A binding site built from helices and loops poses a problem of both shape and chemistry. Its nonpolar side chains favor burial, while its polar and charged groups give up water only at a cost, which new partners must repay. Here the site belongs to a tail fiber assembly protein from Enterobacteriaceae, and the binder is an antibody Fv with heavy and light chains.

Target sequence: MKNFQNFKISTDLTPVQEDLKASFNIEFCEDDQGIDWYHRRAQFAEDTLKFTYDHSGRIIAASSDATMLRPVNLSVAEINMSDVPEAFNGESGEWLFSQGKIIPVPVDALAVATQRRDSEMALASARINSLAEAQDDGDITSEELAELAAWRIYRTALRRLDISTAPEIIWPERP

Starting design: VH: QVQLQQSGPDVVRPGVSVKISCKGSGYNFDDHLIHWVKQSHAKSLEWIGVILIEYDIEKYNQKFKGKAAITVDKSSSTAYLELARLTSEDSAIYYCASLDIEKQDHYWGQGTSVTVSS VL: DIVLTQSPATLSVTPGDSVSLSCRASQTLNNKFHWYQQKSHESPRLLIKYVSELSSGIPSRFSGSGSGTDFTLSINSVETEDFGMYFCQQQGYSFSTFGAGTKLELK

Modelled complex:
């Protein structure tokens, strides 16, 4: 199984490569061994899955046809189709290439819940600040005053939410 | 010992398509360009287009865009020219020619006669 | 587009004569300029590559010269096997142009 690492745009092109680049609008690239992408993609087996991955091992794209891959600033490897996880969907960033295997990126339910709470807190605070400025200016409507109170209740509920029960969280409803 | 072997003659009706093959041997097929050339009954040579096999990239003479399609099968070292919606003006001999990118040498197939007849 | 104009259209000679075939380009060319021979019912055969370089297996009686817009194929002491069509070509990687040809025939 082939694993070609750290493709970069080639900078020291031969005169022939310069002519081909100009004639066909090709962006030449080579791996960390100095071998260009064309020669490397010809070394893959026909009946394997080929995929690109970044420096952290996150899979960016996958195809049985290596010509569909864009290797610049990435590494490219192959794996037997029998070793591809059944759940593998090829979604960028959802999978890792680690120790010769494709594995899912671990889901951190607490981190996901924290990010959602922080995002909702920011949204609520922005709306509360806007309505409070209208109140301070004396131009708030009775509908907006009710909305302000509802957003303050919502933000307080978010602030006091127990996210340690992730993913089993009962989220408050937006006003 | 570079050799290009083309498919045999075709006689076809107007409006159909034809696919001509060009099989290379005696060299590293992927290191070449394959050009296609039309020679009409007036003996004039017209360049149809080219494929850079290494990158599977084609370029066409504007006159042949929509008429001609160039493809390759690297596993069989074979290039193809497909001509669509044939008319009598497409009756000609079609050549493949290989350009060795490194040596800048040219090699020609034996030609394929296409005759469009009602 | 580059246009290649060959002259004369027909050249009638006796074996043993020395001849020159002209190809004029509509604009200045680089050295990617070639000459081909085509005999009746055969594919084109590369004679001269890169203006003046004799292709492998071609007799030394053939030579090429020229630069810019004017190019010449010379045949010193024509032999009976030399009768046929001669084409000039401007060769790019992603395009190519041919002249209309010069017919070399027995007088």

Residues are numbered sequentially along each chain, not by an antibody convention. Nothing here is measured: every structure and every effect on binding is a computed prediction. The starting design is the first running best, although it cannot be placed reliably on the target.

## Trial 1: heavy position 55

At first look, proline in place of heavy Tyr55 seems neutral for predicted binding. The mutation exchanges an aromatic side chain in CDR-H2 for a ring that restricts the backbone. Neither version docks convincingly, so the tie says little about this position, and tyrosine stays.

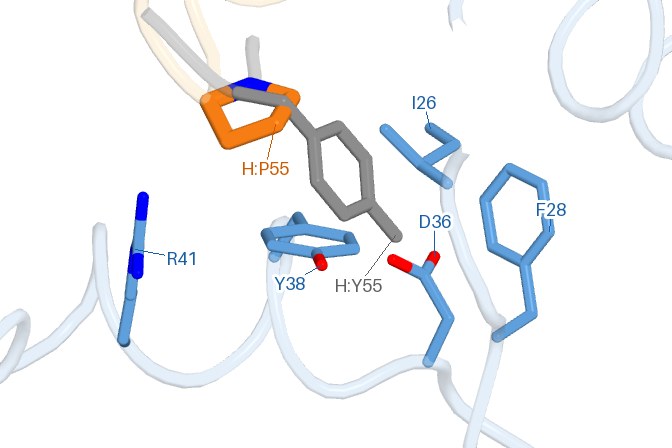
Proline in place of heavy Tyr55 near target Ile26, Phe28, Asp36, Tyr38 and Arg41, with the old side chain gray, the new one orange and target residues blue. These views use one predicted model apiece and draw its polar contacts as dashes; the text follows the consensus of the predictions, so the two can differ.

## Trial 2: heavy position 30

What phenylalanine in place of heavy Asp30 does to predicted binding is essentially nothing. CDR-H1 trades a negative charge for a nonpolar ring, but the binder still finds no dependable orientation. The starting design remains the running best.

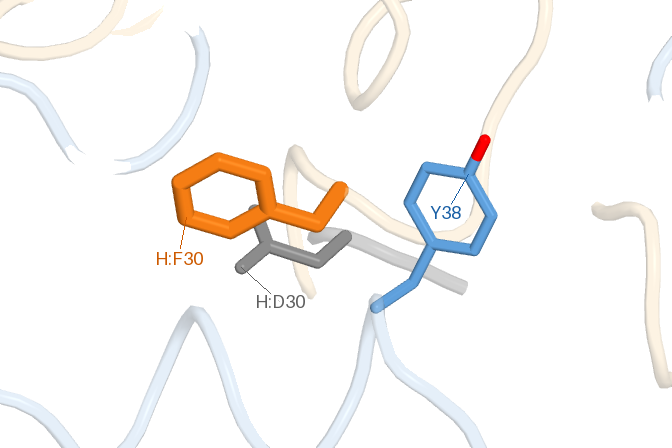
Phenylalanine in place of heavy Asp30, shown with target Tyr38.

## Trial 3: light position 93

With leucine in place of light Tyr93, the variant outperforms the running best in modelled binding. A definite binding mode now appears. The leucine, in CDR-L3, rests against target Ala22 and Ser23, and its backbone hydrogen-bonds to that of target Phe24. A smaller side chain plausibly lets the loop settle closer to the target helix. The mutation is carried forward.

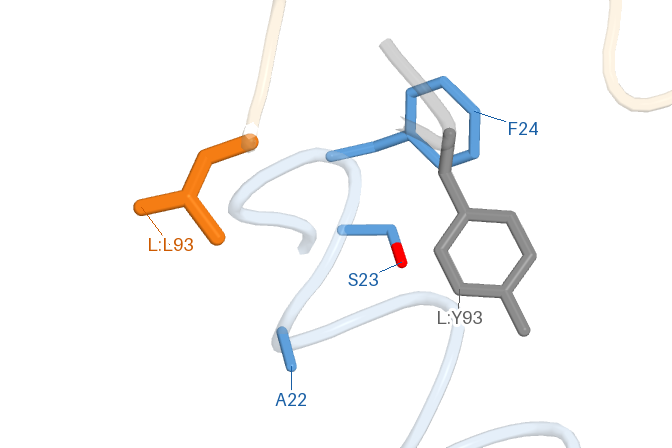
Leucine in place of light Tyr93 beside target Ala22, Ser23 and Phe24, with the old binder laid onto the new pose.

## Trial 4: heavy positions 52 and 101

If aspartate were put in place of heavy Leu52 and proline in place of heavy Ile101, binding would probably be severely compromised. In the running best, Leu52 of CDR-H2 lies against target Leu20, Phe24 and Ile26, while Ile101 of CDR-H3 meets target Val16. The variant has no reliable placement. Charge beside a nonpolar patch or a constrained CDR-H3 could be responsible, but the two cannot be separated here. Neither mutation is kept.

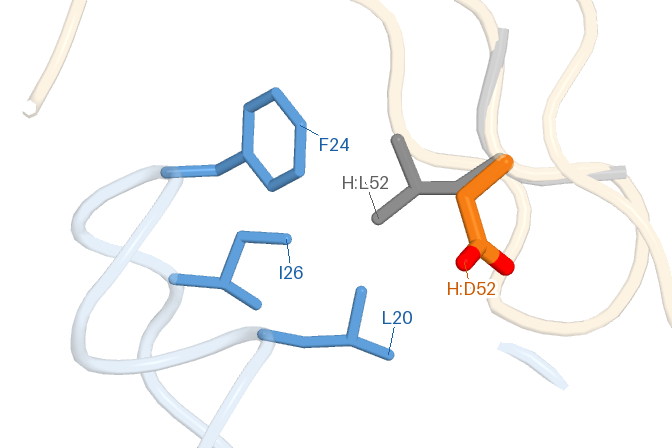
Aspartate in place of heavy Leu52 near target Leu20, Phe24 and Ile26, with the variant laid onto the earlier design's pose.

## Trial 5: heavy position 101

A first look at lysine in place of heavy Ile101 suggests a large gain in predicted binding. Isoleucine reaches only target Val16, whereas lysine spans Val16 and Leu20. Its long hydrocarbon stem can presumably lie along the helix while the charged tip stays hydrated. Heavy His35 also meets target Phe24, although light Leu93 gives up its contact with target Ser23 and its backbone hydrogen bond. This variant becomes the running best.

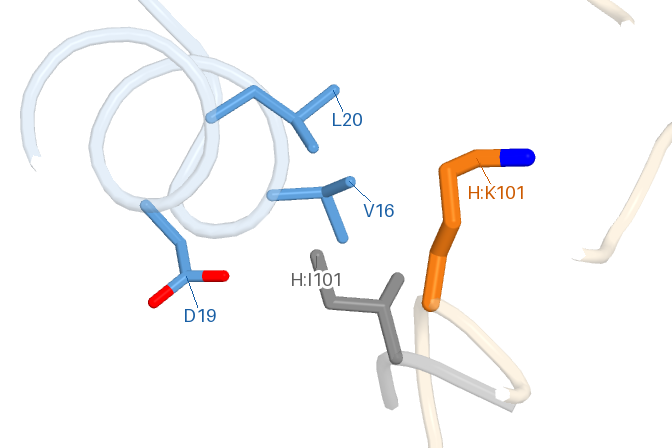
Lysine in place of heavy Ile101, shown with target Val16, Asp19 and Leu20.

## Trial 6: heavy position 57

The predicted effect of leucine in place of heavy Ile57 is to reduce binding sharply. Isoleucine, in CDR-H2, fits against target Ile26 and Tyr38. Leucine keeps Ile26 but exchanges Tyr38 for Phe24. New contacts form around target Asp19 and Ser23, yet heavy Leu33, His35 and Leu52 lose their respective contacts with target Leu20, Phe24 and Ile26. Because the side chains are isomers, the likely cause is the position of the branch. Isoleucine stays.

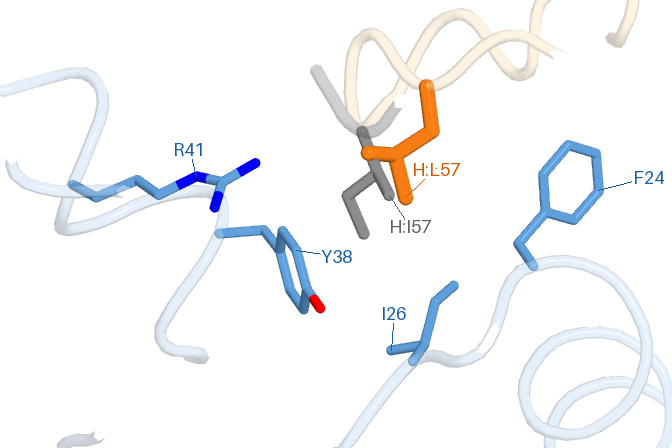
Leucine in place of heavy Ile57 among target Phe24, Ile26, Tyr38 and Arg41.

## Trial 7: heavy position 33

With alanine in place of heavy Leu33, modelled binding falls far below that of the running best. This CDR-H1 leucine covers target Leu20 and Phe24, whereas alanine makes no lasting contact, presumably because a methyl group is too short. Heavy Lys101 also leaves target Val16. Light Leu93 recovers its backbone hydrogen bond to target Phe24, but this does not compensate, and Leu33 is retained.

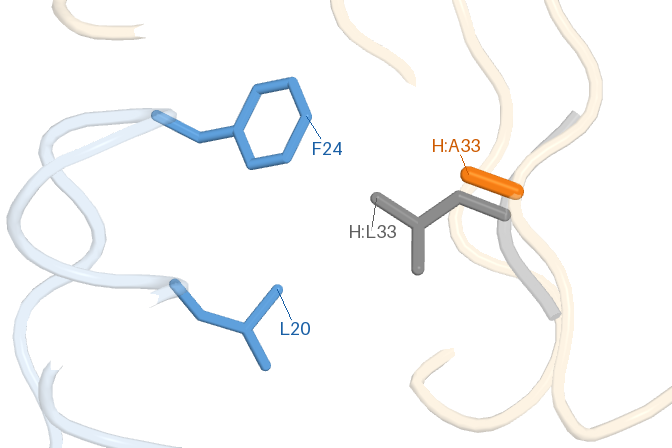
Alanine in place of heavy Leu33, shown with target Leu20 and Phe24.

## Trial 8: light position 93

If tyrosine were restored in place of light Leu93, binding would probably be much weaker. Leucine now touches target Ala22, while tyrosine lies against Asp19, Leu20 and Phe24. Heavy Lys59 and light Ser94 gain hydrogen bonds to the backbone of target Ser23, but heavy Leu33, His35 and Leu52 lose the same contacts as in trial 6. The larger ring appears to improve its own packing at the heavy chain's expense. Leucine stays.

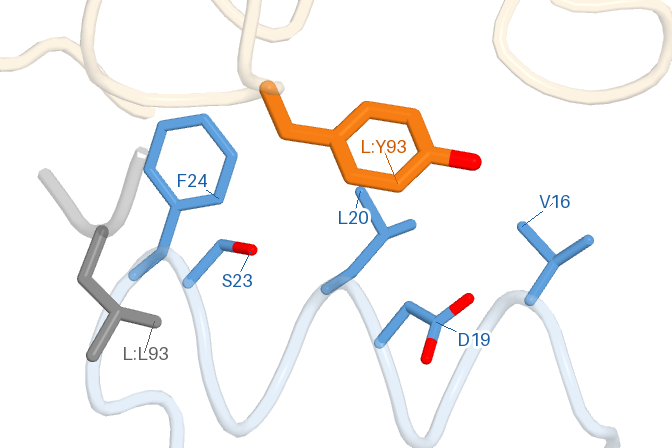
Tyrosine in place of light Leu93 near target Asp19, Leu20, Ser23 and Phe24, with the old binder laid onto the new pose.

## Trial 9: heavy position 57 and light position 32

At first look, leucine in place of heavy Ile57 together with tyrosine in place of light Lys32 seems to hurt predicted binding badly. In the running best, Ile57 meets target Ile26 and Tyr38, and Lys32 of CDR-L1 forms a salt bridge with target Asp19 and a hydrogen bond to Ser23. The variant does not dock convincingly. Tyrosine cannot supply the salt bridge, but Leu57 is damaging alone, so the tyrosine's share is unknown. Both mutations are dropped.

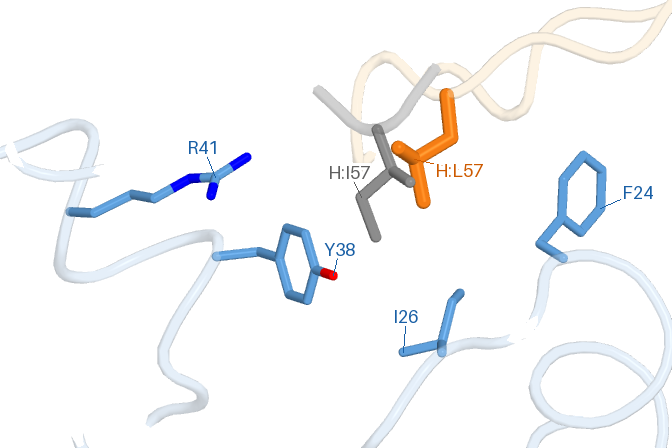
Leucine in place of heavy Ile57, shown with target Phe24, Ile26, Tyr38 and Arg41.

## Trial 10: heavy position 52 and light position 94

What aspartate in place of heavy Leu52 and alanine in place of light Ser94 do to predicted binding is improve it. Aspartate keeps only target Leu20, giving up Phe24 and Ile26. In CDR-L3, serine merely grazes target Ser23, whereas alanine sits against Ser23 and Phe24.

Heavy Tyr55 gains a hydrogen bond to target Gln17 and contact with Asp36, and heavy Ile57 reaches target Phe24. Meanwhile heavy Leu33 leaves target Leu20, heavy His35 leaves target Phe24, and heavy Glu54 loses a hydrogen bond to target His39. Both mutations are carried forward, and neither can be credited alone. Since Asp52 is tolerated here, the loss in trial 4 may owe more to the proline, although the surrounding sequence differs.

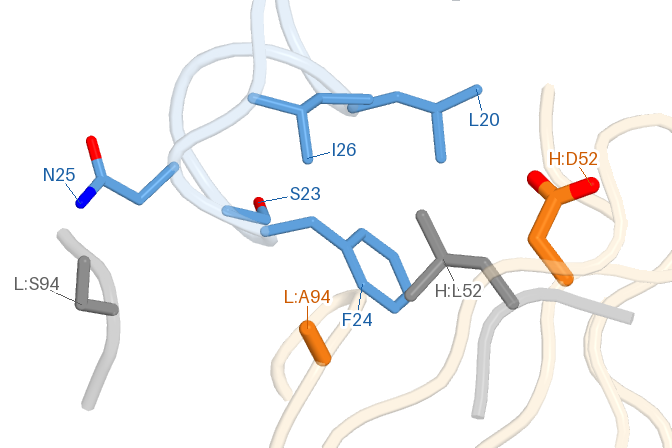
Aspartate in place of heavy Leu52 and alanine in place of light Ser94, with target Leu20, Ser23, Phe24, Asn25 and Ile26.

## Trial 11: light position 94

With asparagine in place of light Ala94, the variant underperforms the running best in modelled binding. Alanine's contacts with target Ser23 and Phe24 vanish, and asparagine makes no stable replacement. Neighboring light Leu93 also loses target Asp19, Leu20 and Ser23. A larger, polar side chain probably keeps the loop from lying close to the helix. Alanine stays.

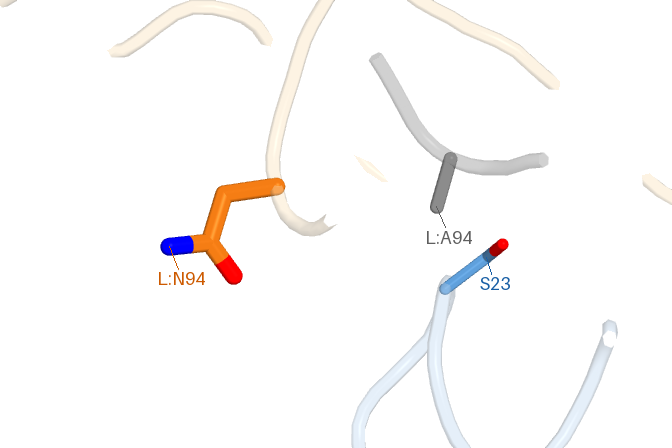
Asparagine in place of light Ala94 near target Ser23, with the old binder laid onto the new pose.

## Trial 12: heavy positions 57 and 101

If methionine were put in place of heavy Ile57 and phenylalanine in place of heavy Lys101, binding would probably be greatly impaired. Ile57 contacts target Phe24 and Tyr38, and Lys101 contacts target Val16 and Leu20, but the variant has no dependable orientation. Both replacements are nonpolar, so nonpolar character alone seems insufficient. Either change could be responsible, and neither is kept.

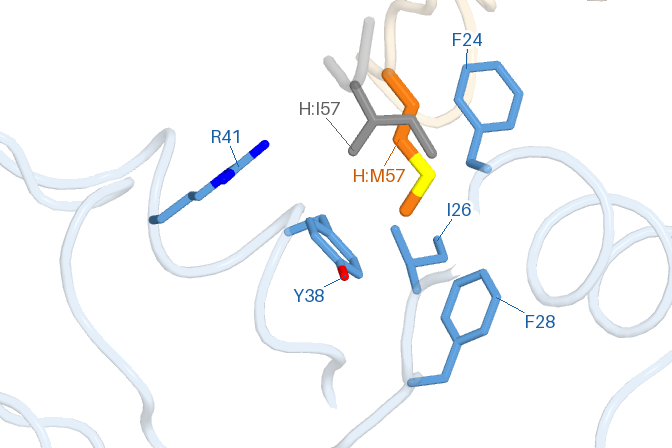
Methionine in place of heavy Ile57 near target Phe24, Ile26, Phe28, Tyr38 and Arg41, with the variant laid onto the earlier design's pose.

## Trial 13: heavy position 55

A first look at histidine in place of heavy Tyr55 points to a large loss of predicted binding. Tyrosine nestles among target Leu20, Phe28, Asp36, Tyr38 and His39, and hydrogen-bonds to Gln17 and, through the backbone, to Arg41. Histidine only brushes target Ile26 and Tyr38, probably because its smaller, more polar ring cannot fill that space.

The binder shifts, and heavy Asp52, Glu54 and Asp56 lose their respective contacts with target Leu20, His39 and Arg41. New interactions, including a salt bridge from heavy Asp31 to target Arg41, do not make up the loss. Tyrosine stays. The tie in trial 1 likely reflects the lack of a defined interface to disrupt.

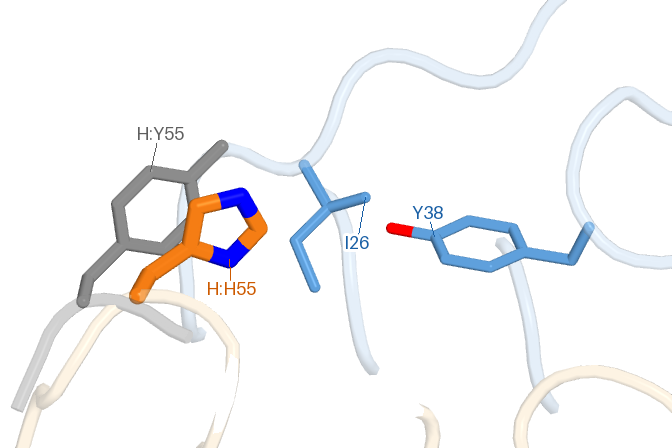
Histidine in place of heavy Tyr55 near target Ile26 and Tyr38, with the old binder laid onto the new pose.

## Trial 14: heavy positions 52 and 101

The predicted effect of glutamate in place of heavy Asp52 with serine in place of heavy Lys101 is to reduce binding. The longer acid adds target Phe24 to its contact with Leu20, but serine holds neither of lysine's partners, target Val16 and Leu20. Heavy Glu54 regains its hydrogen bond to target His39, while heavy Tyr55 loses its bond to target Gln17. Shortening position 101 is a plausible cause, though it is not isolated. Neither mutation is kept.

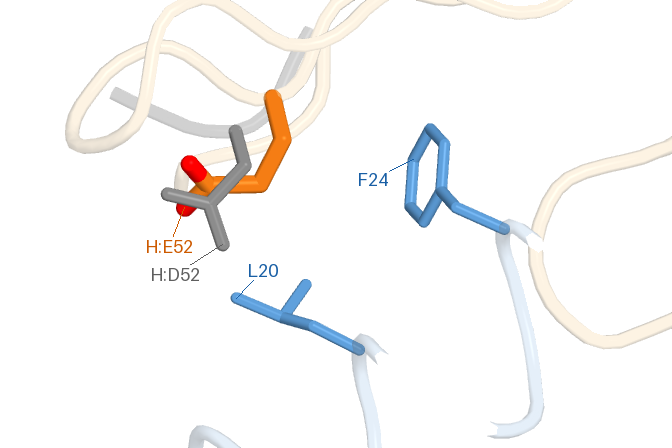
Glutamate in place of heavy Asp52, shown with target Leu20 and Phe24.

## The resulting design

The best design overall comes from trial 10 and carries heavy Asp52 and Lys101 with light Leu93 and Ala94. Its interface is modelled with confidence, and its predicted binding is far better than at the start.

Final design: VH: QVQLQQSGPDVVRPGVSVKISCKGSGYNFDDHLIHWVKQSHAKSLEWIGVIDIEYDIEKYNQKFKGKAAITVDKSSSTAYLELARLTSEDSAIYYCASLDKEKQDHYWGQGTSVTVSS VL: DIVLTQSPATLSVTPGDSVSLSCRASQTLNNKFHWYQQKSHESPRLLIKYVSELSSGIPSRFSGSGSGTDFTLSINSVETEDFGMYFCQQQGLAFSTFGAGTKLELK

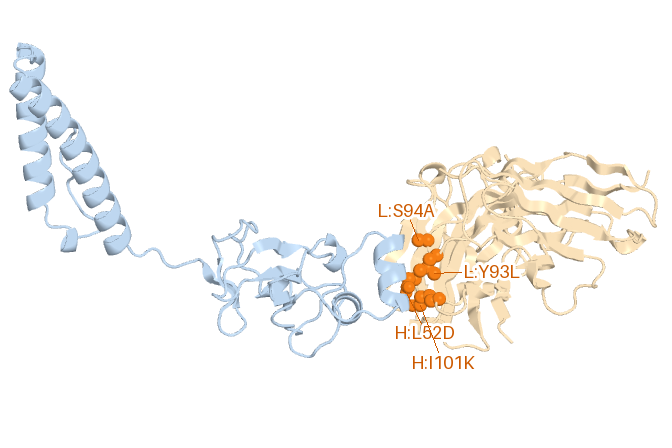
The whole final complex, with the target pale blue, the binder pale orange and side chains that differ from the start as orange spheres.

The predictions favor a binder that covers the nonpolar helix face formed by target Val16, Leu20 and Phe24. This calls for the long stem of lysine at heavy 101 and a substantial aliphatic side chain at heavy 33, with heavy Val50 and Lys59 helping to enclose Phe24. Beside this face, CDR-H2 carries much of the interface. Heavy 55 favors tyrosine, which both packs and hydrogen-bonds, and heavy 57 favors the branched shape of isoleucine against target Tyr38. On the light chain, leucine at 93 and a small, nonpolar alanine at 94 suit the surface around target Ser23. Aspartate at heavy 52 is supported only in company with that alanine.

The computed results argue against shortening heavy Leu33, histidine at heavy 55, leucine at heavy 57, tyrosine at light 93 and asparagine at light 94. Above all, they disfavor gaining local contacts at the cost of the heavy chain's fit across the site.